# Tuning a nanobody against a Vallitalea Nudix protein

The starting design is a nanobody that sits across a helix and neighbouring strand of a Nudix hydrolase domain-containing protein from Vallitalea. All structures and binding outcomes here are computed predictions, with nothing measured.

Target (possibly a single domain): MNIEFYDFLSDNDKLKFVVINARYKDEWIFVRHKERDTWEMPGGHIEKDEMPDKAAGRELYEETGAIDYKLIPICDYSVEIDGIKNYGRLYYADVVKLDDLGDFEIAEIMTKEELPTKLTYGEIIPILHKKIVSELELRDYKT

Starting binder: QVQLVESGGGLVQPGRSLRLSCAASGYSLDEANMAWYRQAPGKQRELVASIHVEDRTYYADSVKGRFTISRDNGKNTVYLQMNSLKPEDTAVYYCNVISLNYWGQGTQVTVSS

This is the structural model for those sequences.
Amino acid sequence: MNIEFYDFLSDNDKLKFVVINARYKDEWIFVRHKERDTWEMPGGHIEKDEMPDKAAGRELYEETGAIDYKLIPICDYSVEIDGIKNYGRLYYADVVKLDDLGDFEIAEIMTKEELPTKLTYGEIIPILHKKIVSELELRDYKT
Amino acid sequence: QVQLVESGGGLVQPGRSLRLSCAASGYSLDEANMAWYRQAPGKQRELVASIHVEDRTYYADSVKGRFTISRDNGKNTVYLQMNSLKPEDTAVYYCNVISLNYWGQGTQVTVSS
């Protein structure tokens, strides 16, 4: 497994995923899919002909019910596993308001100051989370 | 490239109606998270209404039952129908594509006798 970070790629057609590290009332939002007992950051696939920022907003709403937020693109990343390399865009979201209108595929959301112990992508998520946090500190964002 | 053009504001008497429009160019509003915000003098900007995937909607408590957000994908336009207007609704109203954090000039709504 190899993870690389980029300043935003010039070719958005390479991007398959968006991942949003979302903060609400000074805690991070994590989601649990109905079929799992593990936690992950909000995110998902970019749809055909969809701008990455649109996909990020769509996934954030569908998975958490966020209806009032500021979405900030952070950087691009790649993950290579078994010779297959996939690209995504990382976002920070400063969420002001959540609605009860969550995605039916998501069984539960929670908020925590620290990463949950049971992560769906146990080696990937901590690396992405740390990258987003460090970028926010460099940019002097108040979370 | 992306432009939002807000219109339909004005001066009206209490109890009357206005319809605000937000037309987009360079960006498809289909399945976009769209919102109307307002800012009264000396107050912070607040969310009024939003429309999301499958046209699911949210309304602030202060406008529930009086305001309706809707979208016309054929015209690439979002509307805010404002009925039974009150002086407390006086504000500059802003259309926003939430994920883009883009703020236009806004349109003034003034409700006074």

Residues are numbered sequentially along each chain. The binder's CDR1 meets target K54 and G57, CDR2 lies against Y61 and I67, and CDR3 reaches D53 and Y69. Framework residues Y37 and L47 contact target D68. Each candidate faces the incumbent, the best design so far.

## D30S

Problem: Binder D30, in CDR1, has a backbone hydrogen bond to target K54. Would D30S hold on more firmly?

Solution: No, much less firmly, by prediction. No reliable pose emerges. Serine can make the same backbone bond, so the contacts leave this unexplained.

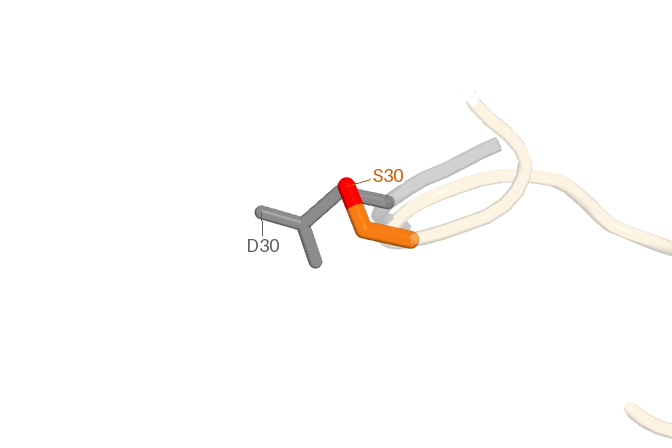
D30S, with the old side chain gray and the new orange; target residues, blue in these close-ups, are too distant to draw here. These views use one predicted model apiece and draw its polar contacts as dashes; the text goes by what most predictions agree on, which may be fewer bonds.

## Y58M

Problem: Binder Y58, in CDR2, rests against target I67, K97 and D99. How does Y58M stack up against the incumbent?

Solution: Far behind in predicted binding, with no dependable pose. Flexible methionine probably cannot replace the ring's broad, flat packing surface.

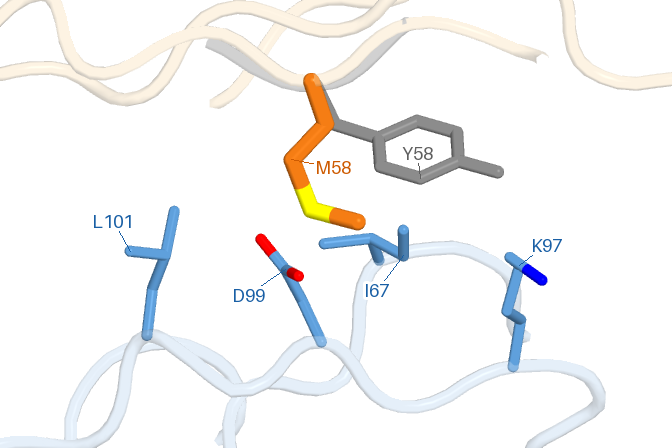
Y58M laid onto the earlier pose, with target I67, K97, D99 and L101.

## E31N

Problem: Binder E31, in CDR1, grazes target K54. How does E31N affect the bound state?

Solution: It is predicted to be stabilised, and E31N is carried forward. Asparagine is shorter and uncharged but likewise only brushes K54, so the contacts do not explain the gain.

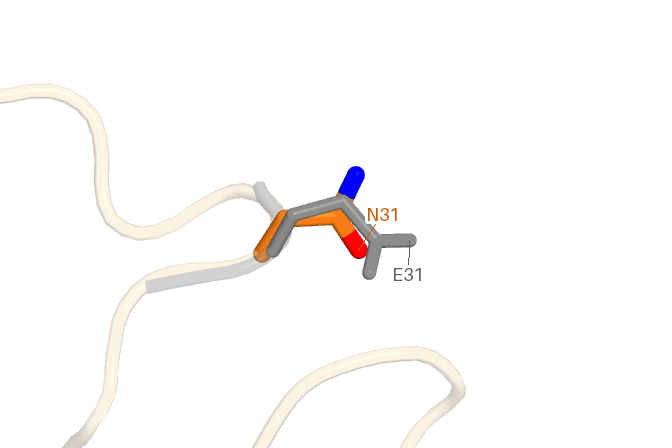
E31N, with no target residue near enough to draw.

## A32V

Problem: Binder A32, in CDR1, makes faint contact with target K54. Say we introduce A32V: gain, loss or no real change?

Solution: A large predicted loss. Valine presses against K54, but binder S28 loses its backbone hydrogen bond to that lysine. The extra bulk may push the loop out of position.

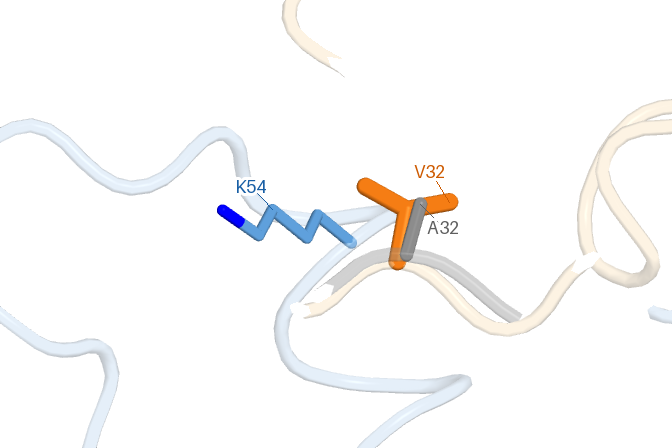
A32V beside target K54.

## S28F

Problem: Binder S28, in CDR1, bonds to target K54 through the backbone. What happens to binding with S28F?

Solution: It is predicted to fall sharply, and the model finds no convincing pose. A large hydrophobic ring may disturb the loop shape that this bond requires.

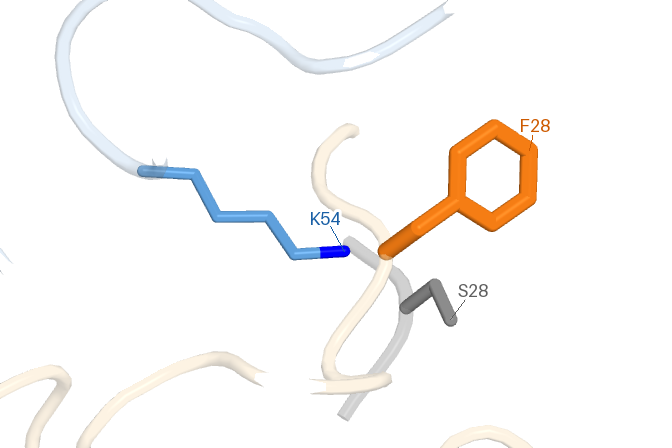
S28F beside target K54.

## A32Y

Problem: Binder A32 just brushes target K54. Would A32Y give a firmer hold?

Solution: No, the predicted hold is far weaker, and the pose becomes uncertain. Together with valine, tyrosine suggests there is little spare room here.

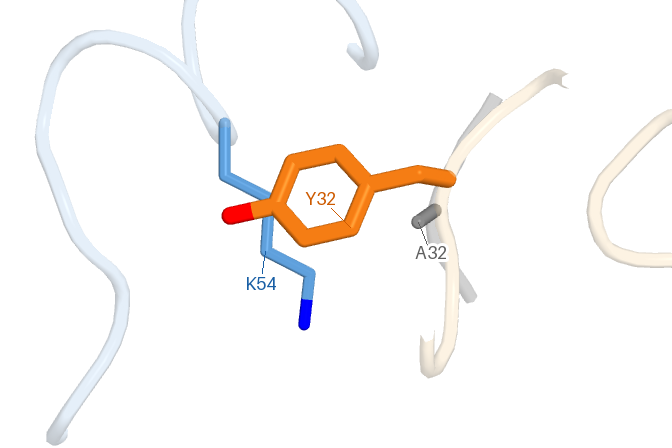
A32Y beside target K54.

## L100P

Problem: Binder L100, in CDR3, lies against target D53. How does L100P compare with the incumbent?

Solution: Far behind in the prediction, without a trustworthy pose. Proline lacks leucine's reach and restricts the backbone, and either could unsettle CDR3.

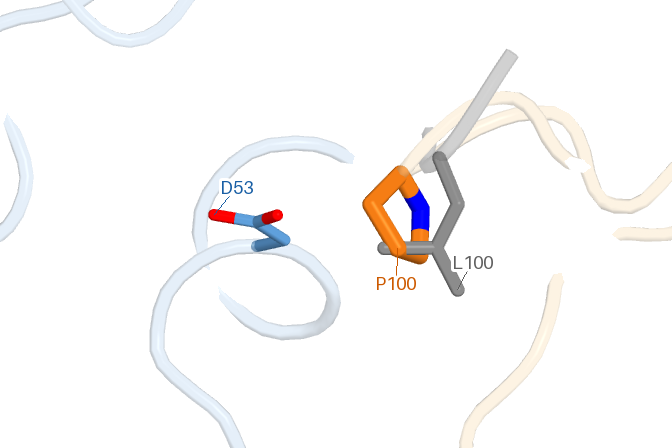
L100P laid onto the earlier pose, with target D53.

## V53P

Problem: Binder V53, in CDR2, packs against target R58, Y61 and E62. What does V53P do to the bound state?

Solution: The model has it stabilised, so V53P joins E31N in the incumbent. Proline keeps R58 and Y61 but gives up E62, and binder N33 loses its hydrogen bond to target Y69. Since contacts are lost, the benefit may come from stiffening CDR2 in a shape that suits the helix.

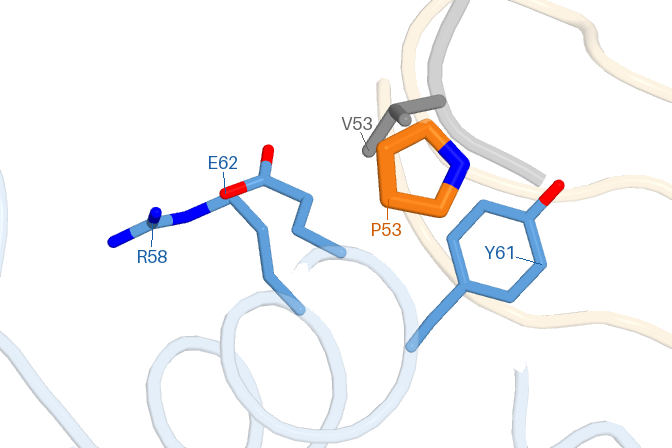
V53P with target R58, Y61 and E62.

## T57K

Problem: Binder T57, in CDR2, skims target D99. Is T57K a gain, a loss or no real change?

Solution: No real change is predicted, and threonine stays. Lysine could in principle pair with the aspartate, but it finds no lasting target contact.

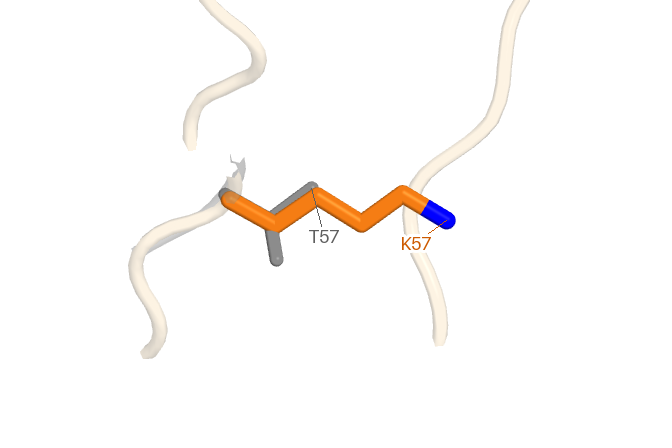
T57K, with no target residue near enough to draw.

## I98V

Problem: Binder I98, in CDR3, leans on target Y69. What happens to binding with I98V?

Solution: It is expected to stay put, and the incumbent stands. Valine still meets Y69, so isoleucine's extra carbon seems dispensable.

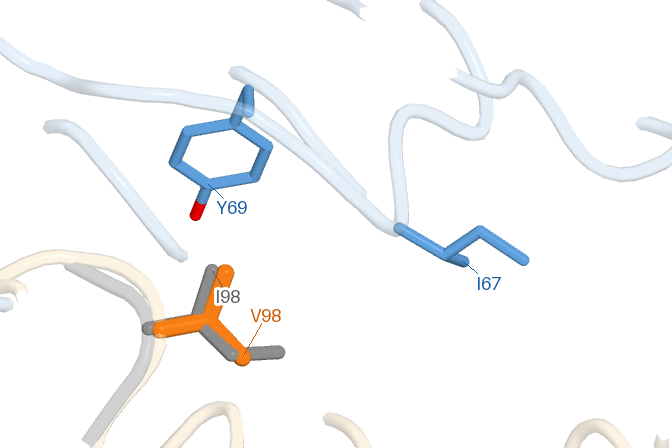
I98V with target I67 and Y69.

## S99D

Problem: Binder S99, in CDR3, lightly touches target D53, K54, G57, Y69 and L71. Would S99D grip more firmly?

Solution: Yes, in the model, and S99D is carried forward. Aspartate packs against G57 and L71 and hydrogen-bonds to Y69. Binder N33 regains its own bond to Y69, while binder L47 loses contact with target I67. The carboxylate, a good partner for a tyrosine hydroxyl, likely anchors a previously loose spot.

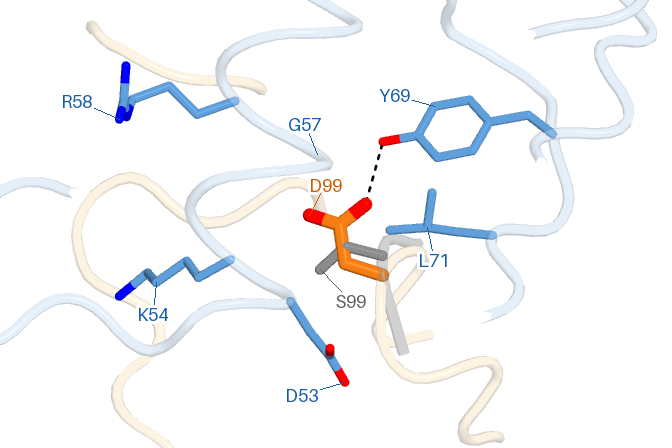
S99D with target D53, K54, G57, R58, Y69 and L71.

## D30S on E31N+V53P+S99D

Problem: Binder D30 still has its backbone bond to target K54. How does D30S stack up against this incumbent?

Solution: Roughly level in predicted binding, so aspartate stays. Serine preserves the bond. The same substitution was very costly in the starting design, so its effect appears to depend on the surrounding sequence.

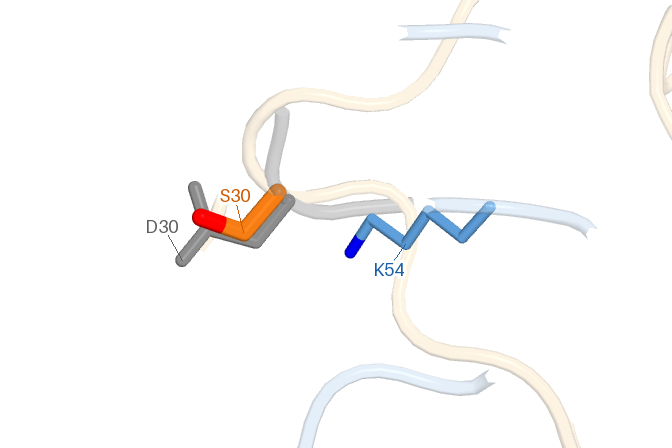
D30S beside target K54.

## D99L

Problem: Binder D99 packs against target G57 and L71 and hydrogen-bonds to Y69. How does D99L affect the bound state?

Solution: It is strongly destabilised in the prediction, with no settled pose. Leucine has a similar shape, but its side chain cannot hydrogen-bond, suggesting that this site needs polarity as well as fit.

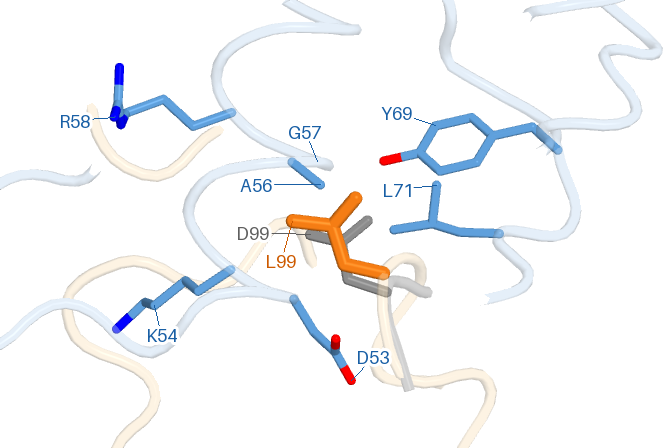
D99L laid onto the earlier pose, with target D53, K54, A56, G57, R58, Y69 and L71.

## I98V on E31N+V53P+S99D

Problem: Binder I98 still rests on target Y69, now with aspartate next door. Does I98V bring a gain, a loss or no real change?

Solution: Again no real change is predicted, and isoleucine stays. Valine keeps the contact, so either branched hydrophobic side chain seems adequate.

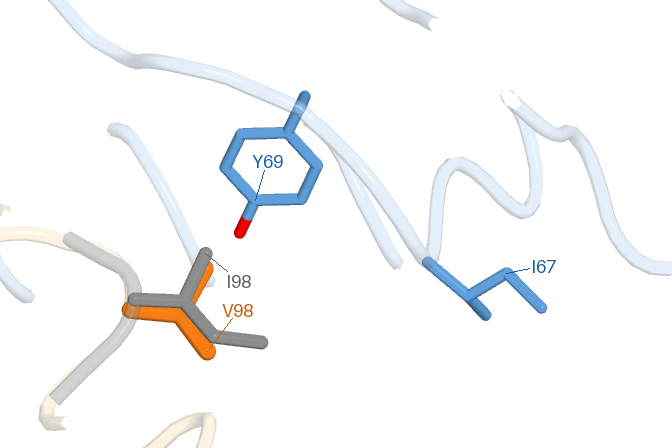
I98V with target I67 and Y69.

## N33H

Problem: Binder N33, in CDR1, hydrogen-bonds to target Y69 and the backbone of G57. What happens to binding with N33H?

Solution: Predicted binding drops steeply. Histidine packs against G57 and Y61 but makes neither bond. Binder P53 also loses target R58, and binder R56 loses its packing on target Y61. The larger ring probably fits poorly and displaces CDR2.

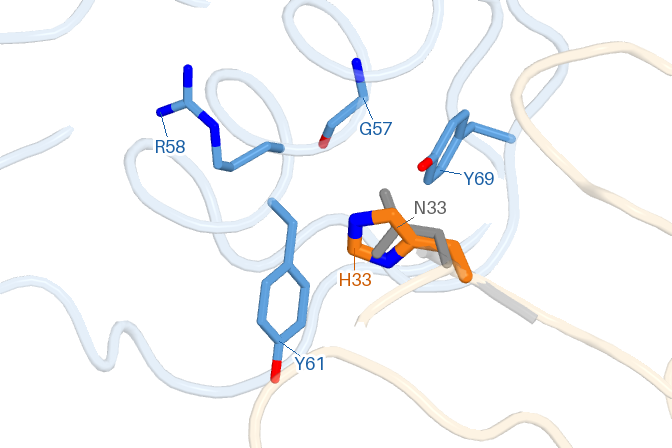
N33H with target G57, R58, Y61 and Y69.

## Y58K

Problem: In the incumbent, binder Y58 lies against target I67 and K97. Would Y58K hold on more firmly?

Solution: No, far less firmly in the model. Lysine keeps I67 and gains packing and a salt bridge with target D99, but loses K97. As with methionine, a flexible chain seems a poor replacement for the ring, even with a new charge pair.

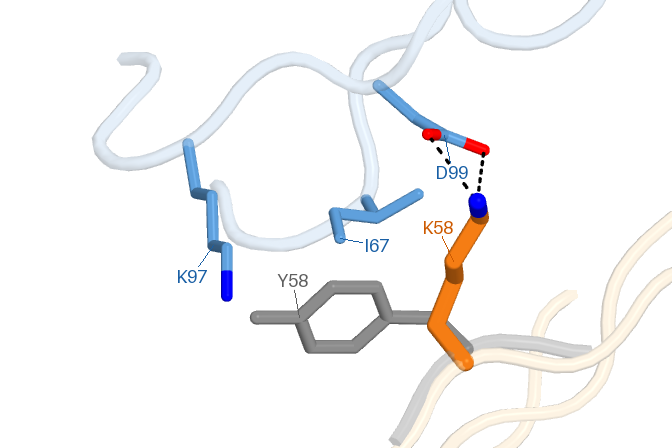
Y58K with target I67, K97 and D99.

## N101G

Problem: Binder N101, in CDR3, grazes target K70. How does N101G compare with the incumbent?

Solution: Roughly level by prediction, so asparagine stays. Glycine makes no persistent target contact, suggesting the original touch contributes little.

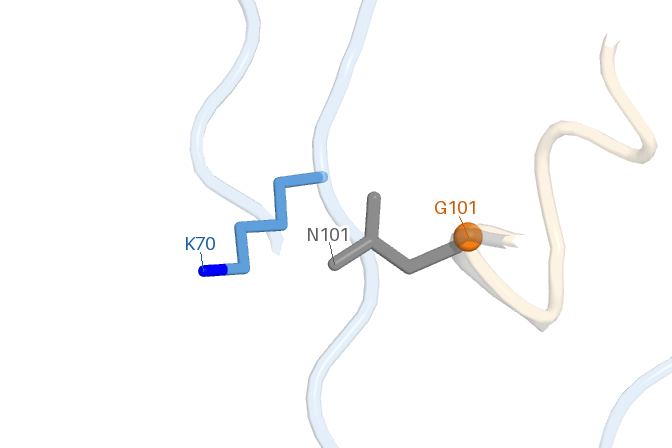
N101G with target K70.

## The resulting design: E31N+V53P+S99D

The best design carries these three substitutions. It is predicted to bind far better than the start, and its interface is modelled with confidence.

Final binder: QVQLVESGGGLVQPGRSLRLSCAASGYSLDNANMAWYRQAPGKQRELVASIHPEDRTYYADSVKGRFTISRDNGKNTVYLQMNSLKPEDTAVYYCNVIDLNYWGQGTQVTVSS

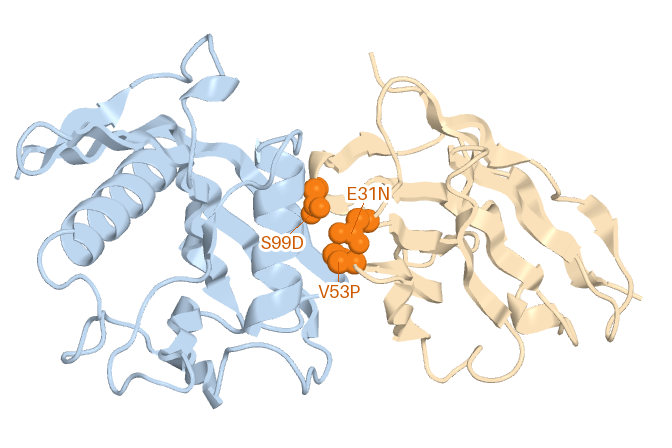
The whole final complex, target pale blue and binder pale orange, with side chains that differ from the start as orange spheres.

## What this target wants

The predictions favor a polar core within a rim of packing contacts. At the core, binder N33 and D99 both hydrogen-bond to target Y69, and N33 also bonds to the G57 backbone. Compact polar side chains suit both positions, and either isoleucine or valine serves alongside at binder 98.

Beside target K54, the models favor preserving the backbone bonds from binder 28 and 30, with small residues at 28 and 32. Asparagine at binder 31 does better than glutamate, for unclear reasons.

On the rim, they favor proline at binder 53 against target R58 and Y61, tyrosine at binder 58 against target I67 and K97, and leucine at binder 100 against target D53. Binder Y27, Y37, L47, H52 and R56 also make contacts, but go untested. Binder 57 and 101 tolerate the substitutions tried.

The predictions argue against crowding CDR1, replacing the Y58 ring with a flexible chain, or putting leucine at binder 99 or proline at 100. An added contact, even a salt bridge, may not repay what it displaces.